# Side-chain swaps in a nanobody against a cyclophilin-like protein

The target is a cyclophilin-like domain-containing protein.

Target sequence: MRIRLTIDGHKADGTLNDSPAGRDLAGLLPLTLALEDFHGTERIGYPPRKLTTDGAPQPSAAKARDLAYYAPWGNLAVFYQDGPAPSADLLILGHLDAPVEQLARAERITVEPAS

Starting nanobody, numbered sequentially along the chain: EVQLVESGGGLVQPGGSLRLSCAASGFTFSSNWMSWVRQAPGKGLEWIGVILKLGSTIYNPSLKSLVTISRDNSKNTLYLQMNSLRAEDTATYYCARVDNSSRSYYQLEFDIWGQGTTVTVSS

Computed backbone of the complex, before any changes:
């Protein structure tokens, strides 16, 4: 599914994958999040509710420009550097077509369907 | 020097409520994640929760219904509101600063601790 991002007022494109959690997030759009840095690898923000973890695909390592969901805390994560090794707790939801330097400084992101 | 000083502990009856405070000094409070941790007599440390710079909170699931963490950055103060207290909530309650340089992914470590304030829940 194609998505549109507004990152501190700047437009960018992205995609959500076809995982159950990716579709669950799609049901919450449009979504605006305030972001905080975590570990110097990702920006995190909290959706209004937790996402489903049902039917999650096999875990994969988080990569720069991945959008992910950390189930134990219930936060979305926008990676601007490669993140941790694969974990069942960290669900990859999609990919963002924005420069990593912009993602690293992002204070506010709005996510909406592209269509 | 960096200091965290808890206050507000004391004796409270079961079913009662209590608000603890933690005064922070010697660092930029508004730029740090802060946490509460407790230790019942003869037991290990039990994490209560953390509050992020922007006010988002994450709680120990077993305590989520009993506690609310808040912060007032203008007063450099962290708060713990506890409700419907039970005898098993008797503990020393510590304020702690999250170690931002921790290498543990999604696990919190704490680099500064207060001296603690004691809460006794007794009928």
């Amino acid at each position: 599914m194609r998505i549109r991002l507004t990152i501190d007022g700047h437009k960018a494109d992205g995609t959500l994958n076809d995982s159950p959690a990716g579709r669950d997030l799609a049901g919450l759009l449009p979504l605006t999040l305030a972001l905080e840095d975590f570990h110097g690898t990702e920006r995190i923000g909290y959706p209004p509710r937790k996402l489903t973890t049902d039917g999650a695909p096999q875990p994969s390592a988080a990569k720069a420009r991945d959008l992910a969901y950390y189930a134990p805390w219930g936060n979305l994560a926008v990676f601007y550097q490669d993140g941790p090794a694969p974990s069942a707790d960290l669900l990859i939801l999609g990919h963002l077509d924005a420069p990593v330097e912009q993602l690293a400084r992002a204070e506010r992101i709005t996510v909406e369907p592209a269509s | 020097e960096v200091q965290l000083v808890e206050s507000g502990g004391g004796l409270v009856q079961p079913g009662g409520s209590l608000r603890l405070s933690c005064a922070a000094s010697g660092f930029t409070f508004s730029s740090n994640w802060m946490s509460w941790v407790r230790q019942a007599p003869g037991k290990g440390l039990e994490w209560i929760g953390v509050i992020l710079k922007l006010g988002s909170t994450i709680y120990n699931p077993s305590l989520k219904s009993l506690v609310t963490i808040s912060r007032d950055n203008s007063k450099n103060t962290l708060y713990l509101q506890m409700n419907s207290l039970r005898a098993e909530d008797t503990a020393t309650y510590y304020c702690a600063r999250v170690d931002n340089s921790s290498r543990s992914y999604y696990q919190l470590e704490f680099d500064i601790w207060g001296q603690g304030t004691t809460v006794t829940v007794s009928s």

All structures and outcomes here are a model's predictions, plausible but untested by experiment.

## 1. Y105R/F110Y

In the binder's CDR3 loop, Y105 rests against target H39 and P84 and hydrogen-bonds to T41, while F110 makes no lasting contact. What happens when they become arginine and tyrosine?

Prediction: The pair is neutral, and the starting sequence remains the working design. R105 keeps those contacts, adding a salt bridge to target E42 and a backbone hydrogen bond to H39. Extra contacts need not mean a better design.

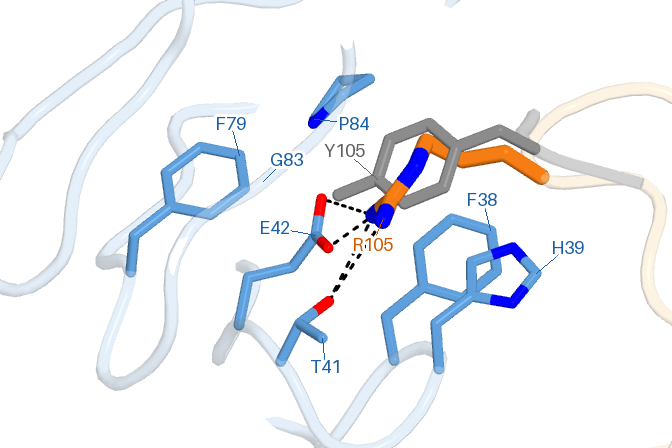
Y105R near target H39, T41, E42 and P84, with the old side chain gray, the new one orange and target residues blue. Here and below, any dashes link polar atoms that lie close in one sampled model; the description keeps to bonds found in a majority of the models.

## 2. Y106R

Binder Y106 lies against target F38, Y70 and W73 and hydrogen-bonds to E42. How does arginine fare here?

Prediction: Predicted affinity rises, and Y106R joins the working design. Arginine keeps the aromatic neighbors, forms a salt bridge with E42 and hydrogen-bonds to target N75, though binder Y105 loses its bond to T41. Arginine's flat, positive tip probably suits a site with rings beside an acid.

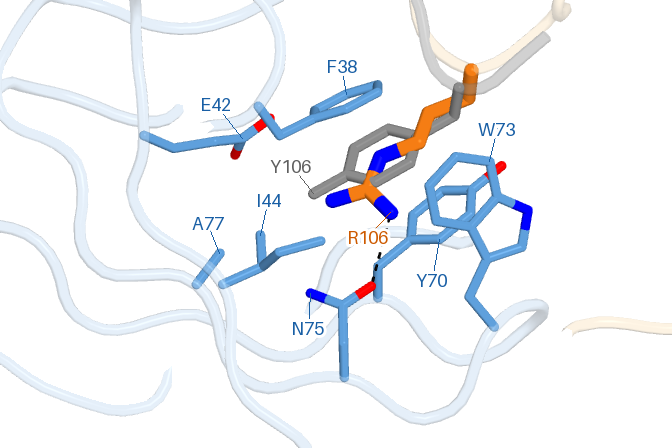
Y106R among target F38, E42, Y70, W73 and N75.

## 3. R106H

Binder R106 now touches both the target's aromatic cluster and its polar E42 and N75. What does histidine do in its place?

Prediction: This design is far inferior by the score, and the model cannot place it reliably. Histidine is shorter and mostly uncharged, so it may be unable to span the site.

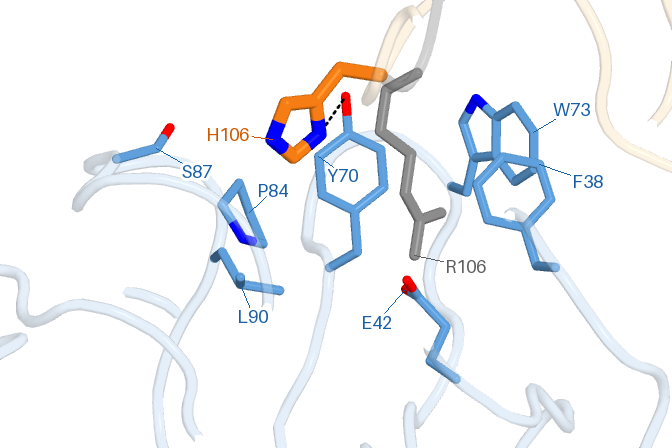
R106H with target F38, E42, Y70 and W73.

## 4. S104R/R106N

Binder S104 only grazes target H39, while R106 pairs with E42 amid the aromatic rings. What if 104 becomes arginine and 106 asparagine?

Prediction: Predicted affinity falls sharply, with no dependable bound structure. Asparagine's short reach is a plausible cause, but the two swaps cannot be judged separately.

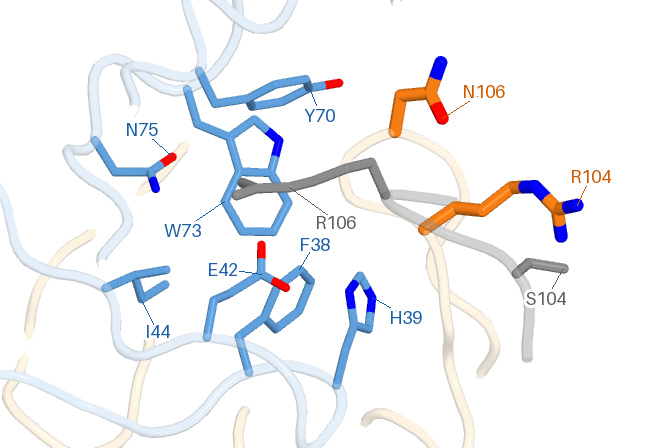
S104R and R106N near target F38, H39, E42 and W73.

## 5. I58H

In CDR2, binder I58 leans on target W73. How does a histidine ring compare?

Prediction: The swap is predicted to be strongly deleterious. No convincing complex emerges, perhaps because a polar ring is a poor substitute for a compact, greasy side chain against tryptophan.

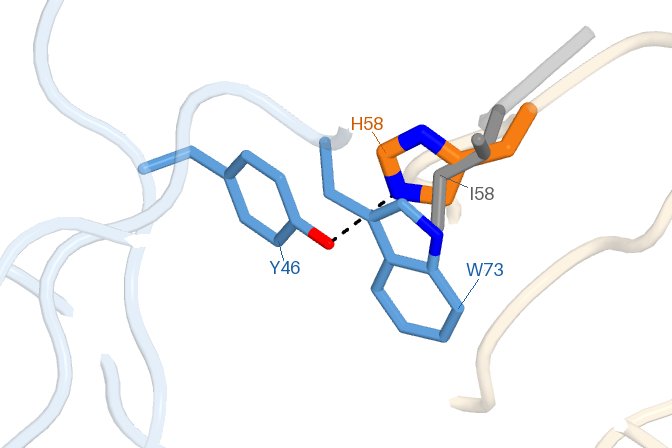
I58H beside target Y46 and W73.

## 6. R106W/F110Y

Binder R106 contacts target F38, E42, Y70, W73 and N75, whereas F110 has no regular partner. What comes of tryptophan at 106 and tyrosine at 110?

Prediction: The design is superior by the score, and both swaps enter the working design. W106 gives up the salt bridge and lies against target Y70, P84 and S87. Elsewhere, binder V50 meets target W73 and binder R103 engages H39, while W33 and Y105 shed some contacts. Tryptophan's broad face may explain the gain, although Y110, still without a stable target contact, could contribute indirectly.

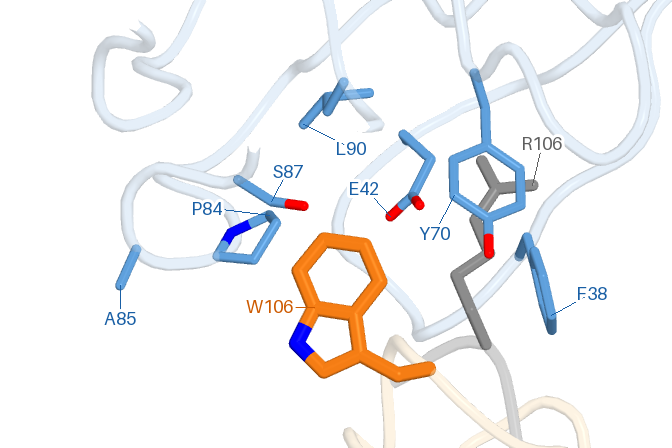
R106W with target E42, Y70, P84 and S87.

## 7. W106M

Binder W106 covers target Y70, P84 and S87. What is the effect of methionine, another hydrophobic residue?

Prediction: Predicted affinity falls steeply, and the binder's position becomes uncertain. Hydrophobicity alone seems insufficient, since methionine lacks the flat group that tyrosine, arginine and tryptophan all offer.

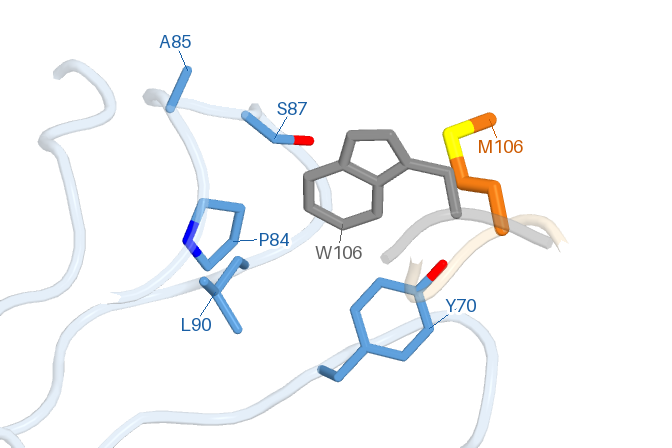
W106M near target Y70, P84, S87 and L90.

## 8. S101R

Binder S101 makes only glancing contact with target H39. What changes with a long, positive arginine?

Prediction: The result is much inferior by the score, with no trustworthy binding arrangement. So faint a contact does not explain the loss; a small residue may matter to CDR3's own shape.

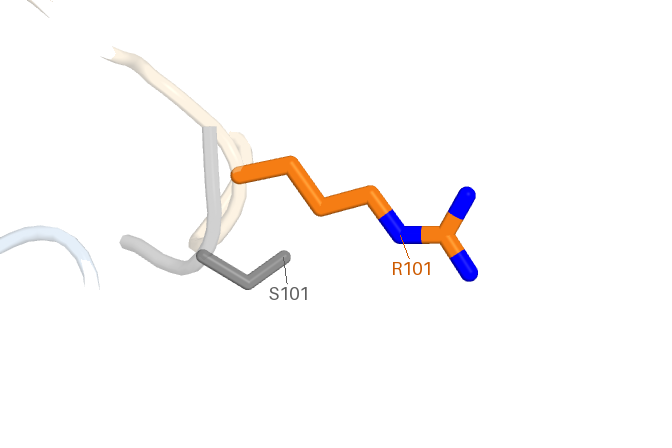
S101R, with no target residue close enough to be drawn.

## 9. K53F/Y105P

Binder K53 touches target E36 and makes a backbone hydrogen bond to it. Binder Y105 now lies along target H39, G83 and P84 and bonds to T41. How do phenylalanine and proline perform in their places?

Prediction: Together they are predicted to be highly deleterious, and the model finds no secure fit. Proline removes the aromatic ring and constrains the backbone, which could disturb CDR3. The part played by K53F is unknown.

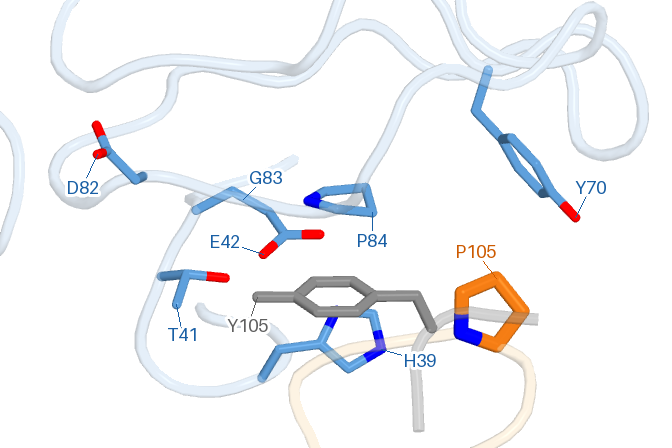
Y105P laid onto the working design's pose, near target H39, T41, G83 and P84.

## 10. W106D

The ring of binder W106 sits against target Y70, P84 and S87. What if a small, acidic aspartate takes over?

Prediction: There is a large fall in predicted affinity, and no clear docking position. Aspartate offers little packing surface, and its charge may be unwelcome near target acids such as E42.

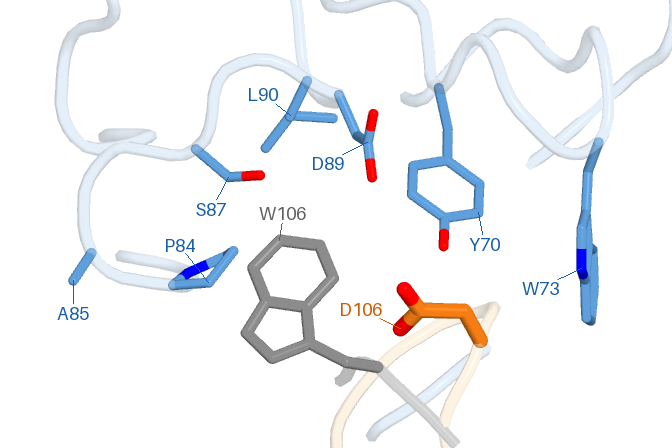
W106D laid onto the working design's pose, near target Y70, P84, S87 and D89.

## 11. S56R

Binder S56, in CDR2, touches target Y46. How does arginine behave beside that ring?

Prediction: The swap is predicted to be beneficial and is carried into the working design. Y46 remains the partner, while binder R103 loses its packing against target H39. A cation–π interaction, the attraction between a positive charge and an aromatic face, could account for the gain, but the contacts do not establish it.

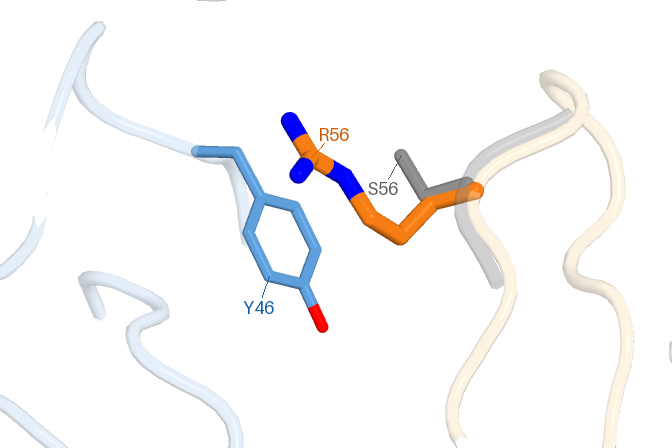
S56R beside target Y46.

## 12. L54M/Y105P

Binder L54 nestles against target A34 and E36, with a backbone hydrogen bond to the latter. Binder Y105 contacts target H39, T41, G83 and P84. What do methionine at 54 and proline at 105 bring?

Prediction: By the score, this design is far inferior, and its complex cannot be modelled with confidence. It shares Y105P with design 9, which casts suspicion on proline without clearing L54M.

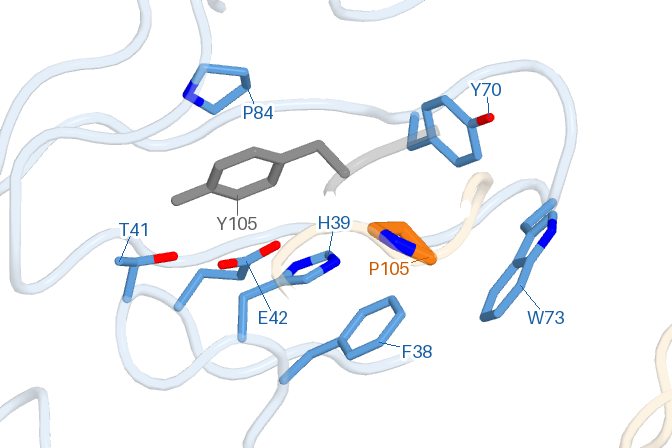
Y105P laid onto the working design's pose, with target F38, H39, T41 and P84.

## 13. Y105E

Binder Y105 hydrogen-bonds to target T41 and rests on H39, G83 and P84. How does glutamate, which can also accept hydrogen bonds, compare?

Prediction: Predicted affinity falls a long way. E105 makes only a backbone hydrogen bond to H39, and binder V50, N100 and R103 lose contacts too. Lost packing and repulsion from target E42 are likely reasons, consistent with the tolerance for arginine in design 1.

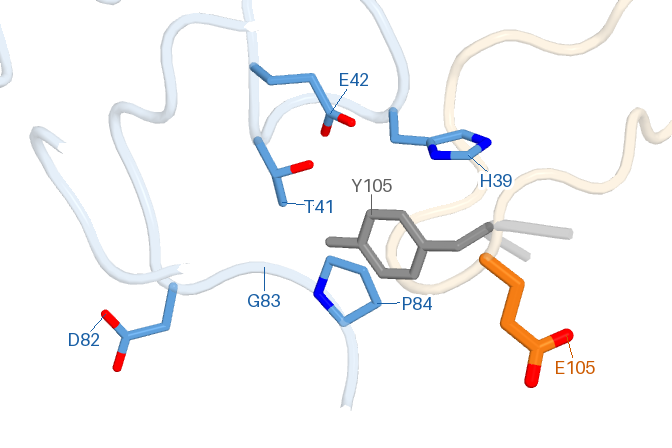
Y105E near target H39, T41, E42 and P84.

## 14. R56L

Binder R56 lies against target Y46. What happens with a purely hydrophobic leucine?

Prediction: Leucine is predicted to be very deleterious. It still touches Y46, and binder L52, I58 and W106 gain contacts, though L54 parts from target A34. Simply touching Y46 appears insufficient; arginine's charge or reach probably matters.

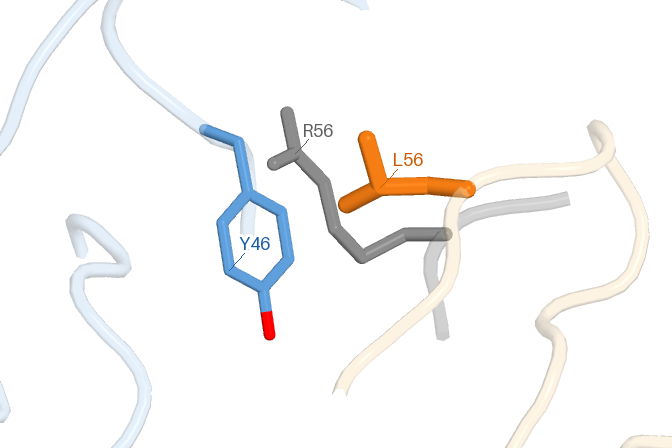
R56L beside target Y46.

## 15. I58W

Binder I58 meets target W73 with a small, branched side chain. What does a much larger tryptophan do?

Prediction: The design is markedly inferior by the score and has no well-defined placement. Taken with I58H, this suggests a space that fits isoleucine better than a rigid ring.

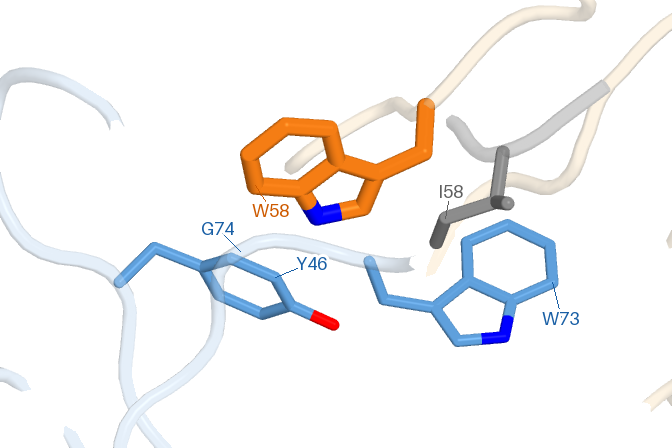
I58W with target Y46, W73 and G74.

## 16. Y105P

Binder Y105 links target H39 and T41 with G83 and P84. What is the effect of proline on its own?

Prediction: Predicted affinity falls heavily, leaving no reliable complex. Losing the ring, restricting the backbone or both may be responsible. This swap alone could explain designs 9 and 12, so they say little about K53F or L54M.

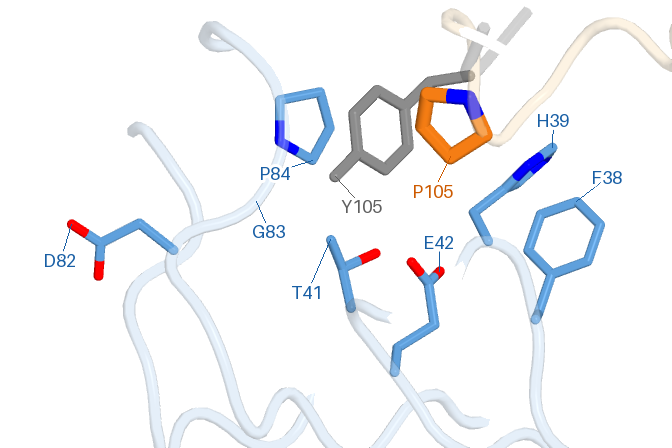
Y105P near target H39, T41, G83 and P84.

## 17. L54R/L108I

Binder L54 contacts target A34 and E36, and binder L108 sits against target F38 and W73. How do arginine at 54 and isoleucine at 108 fare?

Prediction: The combination is predicted to be strongly deleterious. R54 keeps its neighbors but trades the backbone hydrogen bond to E36 for a salt bridge, while I108 retains W73 and loses F38. Either change could be costly, and the new charge pair evidently does not compensate.

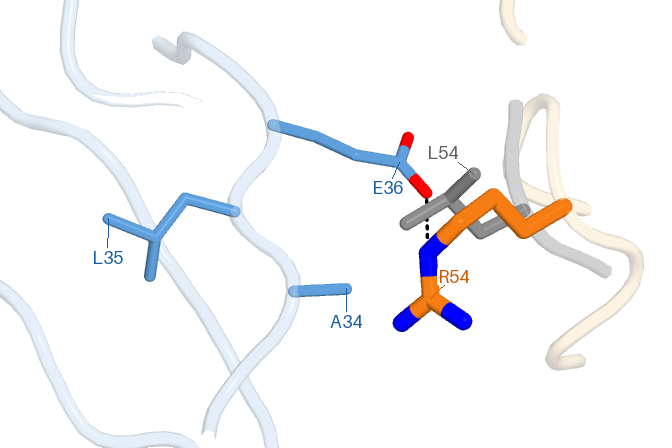
L54R alongside target A34, L35 and E36.

## 18. S104D

Binder S104 now makes a backbone hydrogen bond to target H39. Does an acidic side chain make a difference?

Prediction: Predicted affinity is about unchanged, so the working design keeps serine. The bond persists, while binder R103 gains packing on H39 and loses a hydrogen bond to target Q81. A backbone contact probably depends little on which of these side chains is present.

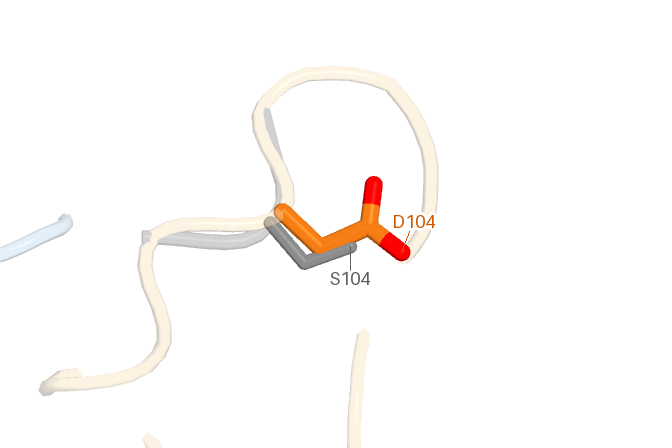
S104D, with no target residue near enough to be drawn.

## 19. I58A/W106M

Binder I58 touches target W73, and binder W106 spreads over target Y70, P84 and S87. What follows from alanine and methionine at these positions?

Prediction: This pair is far inferior by the score, and the bound geometry is unresolved. Both swaps remove packing surface, but W106M was already very deleterious alone, so alanine's effect cannot be read.

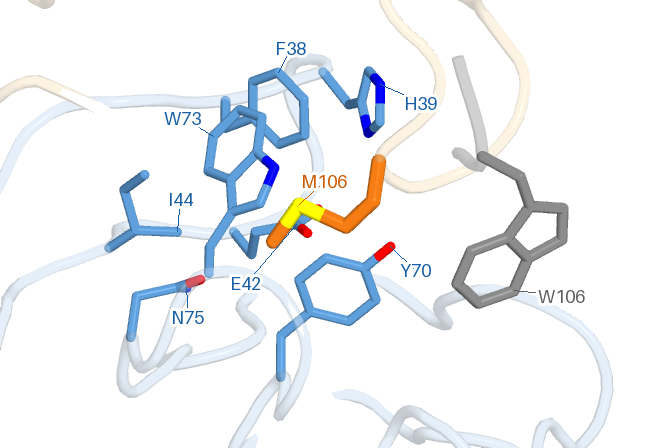
W106M with target F38, E42, Y70 and W73.

## What the predictions favor

The best of the series is design 11, which differs from the start by S56R/Y106W/F110Y. It is far superior to the start by the score, and its interface is modelled with confidence.

Final sequence: EVQLVESGGGLVQPGGSLRLSCAASGFTFSSNWMSWVRQAPGKGLEWIGVILKLGRTIYNPSLKSLVTISRDNSKNTLYLQMNSLRAEDTATYYCARVDNSSRSYWQLEYDIWGQGTTVTVSS

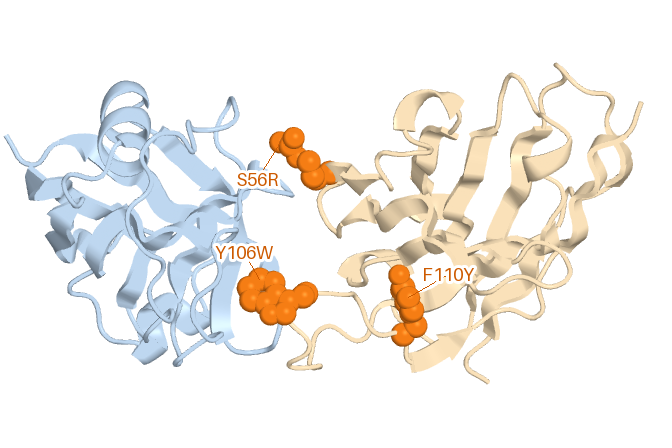
The whole final complex, with the target pale blue, the binder pale orange and the side chains that differ from the start as orange spheres.

The modelled interface centers on a hydrophobic patch around target F38 and W73, covered by binder W33, V50, I58 and L108. Beside it, target E36 makes a hydrogen bond with binder W33 and backbone hydrogen bonds with K53 and L54. Binder N100, R103 and S104 add hydrogen bonds to target H39.

In CDR3, the predictions favor a large side chain with a flat group at 106. Tryptophan, tested together with F110Y, leads arginine and then tyrosine, while histidine, methionine and aspartate fare badly. Position 105 favors a residue that reaches target H39, T41 and P84, as tyrosine and apparently arginine do; avoid proline and glutamate. Serine is preferred to arginine at 101, and 104 accepts serine or aspartate.

In CDR2, the predictions favor arginine at 56 against target Y46, over serine or leucine. At 58 they favor compact isoleucine against target W73, over histidine or tryptophan. Keeping leucine at both 54 and CDR3's 108 is the cautious choice, since the paired swap there greatly lowers predicted affinity despite adding a salt bridge.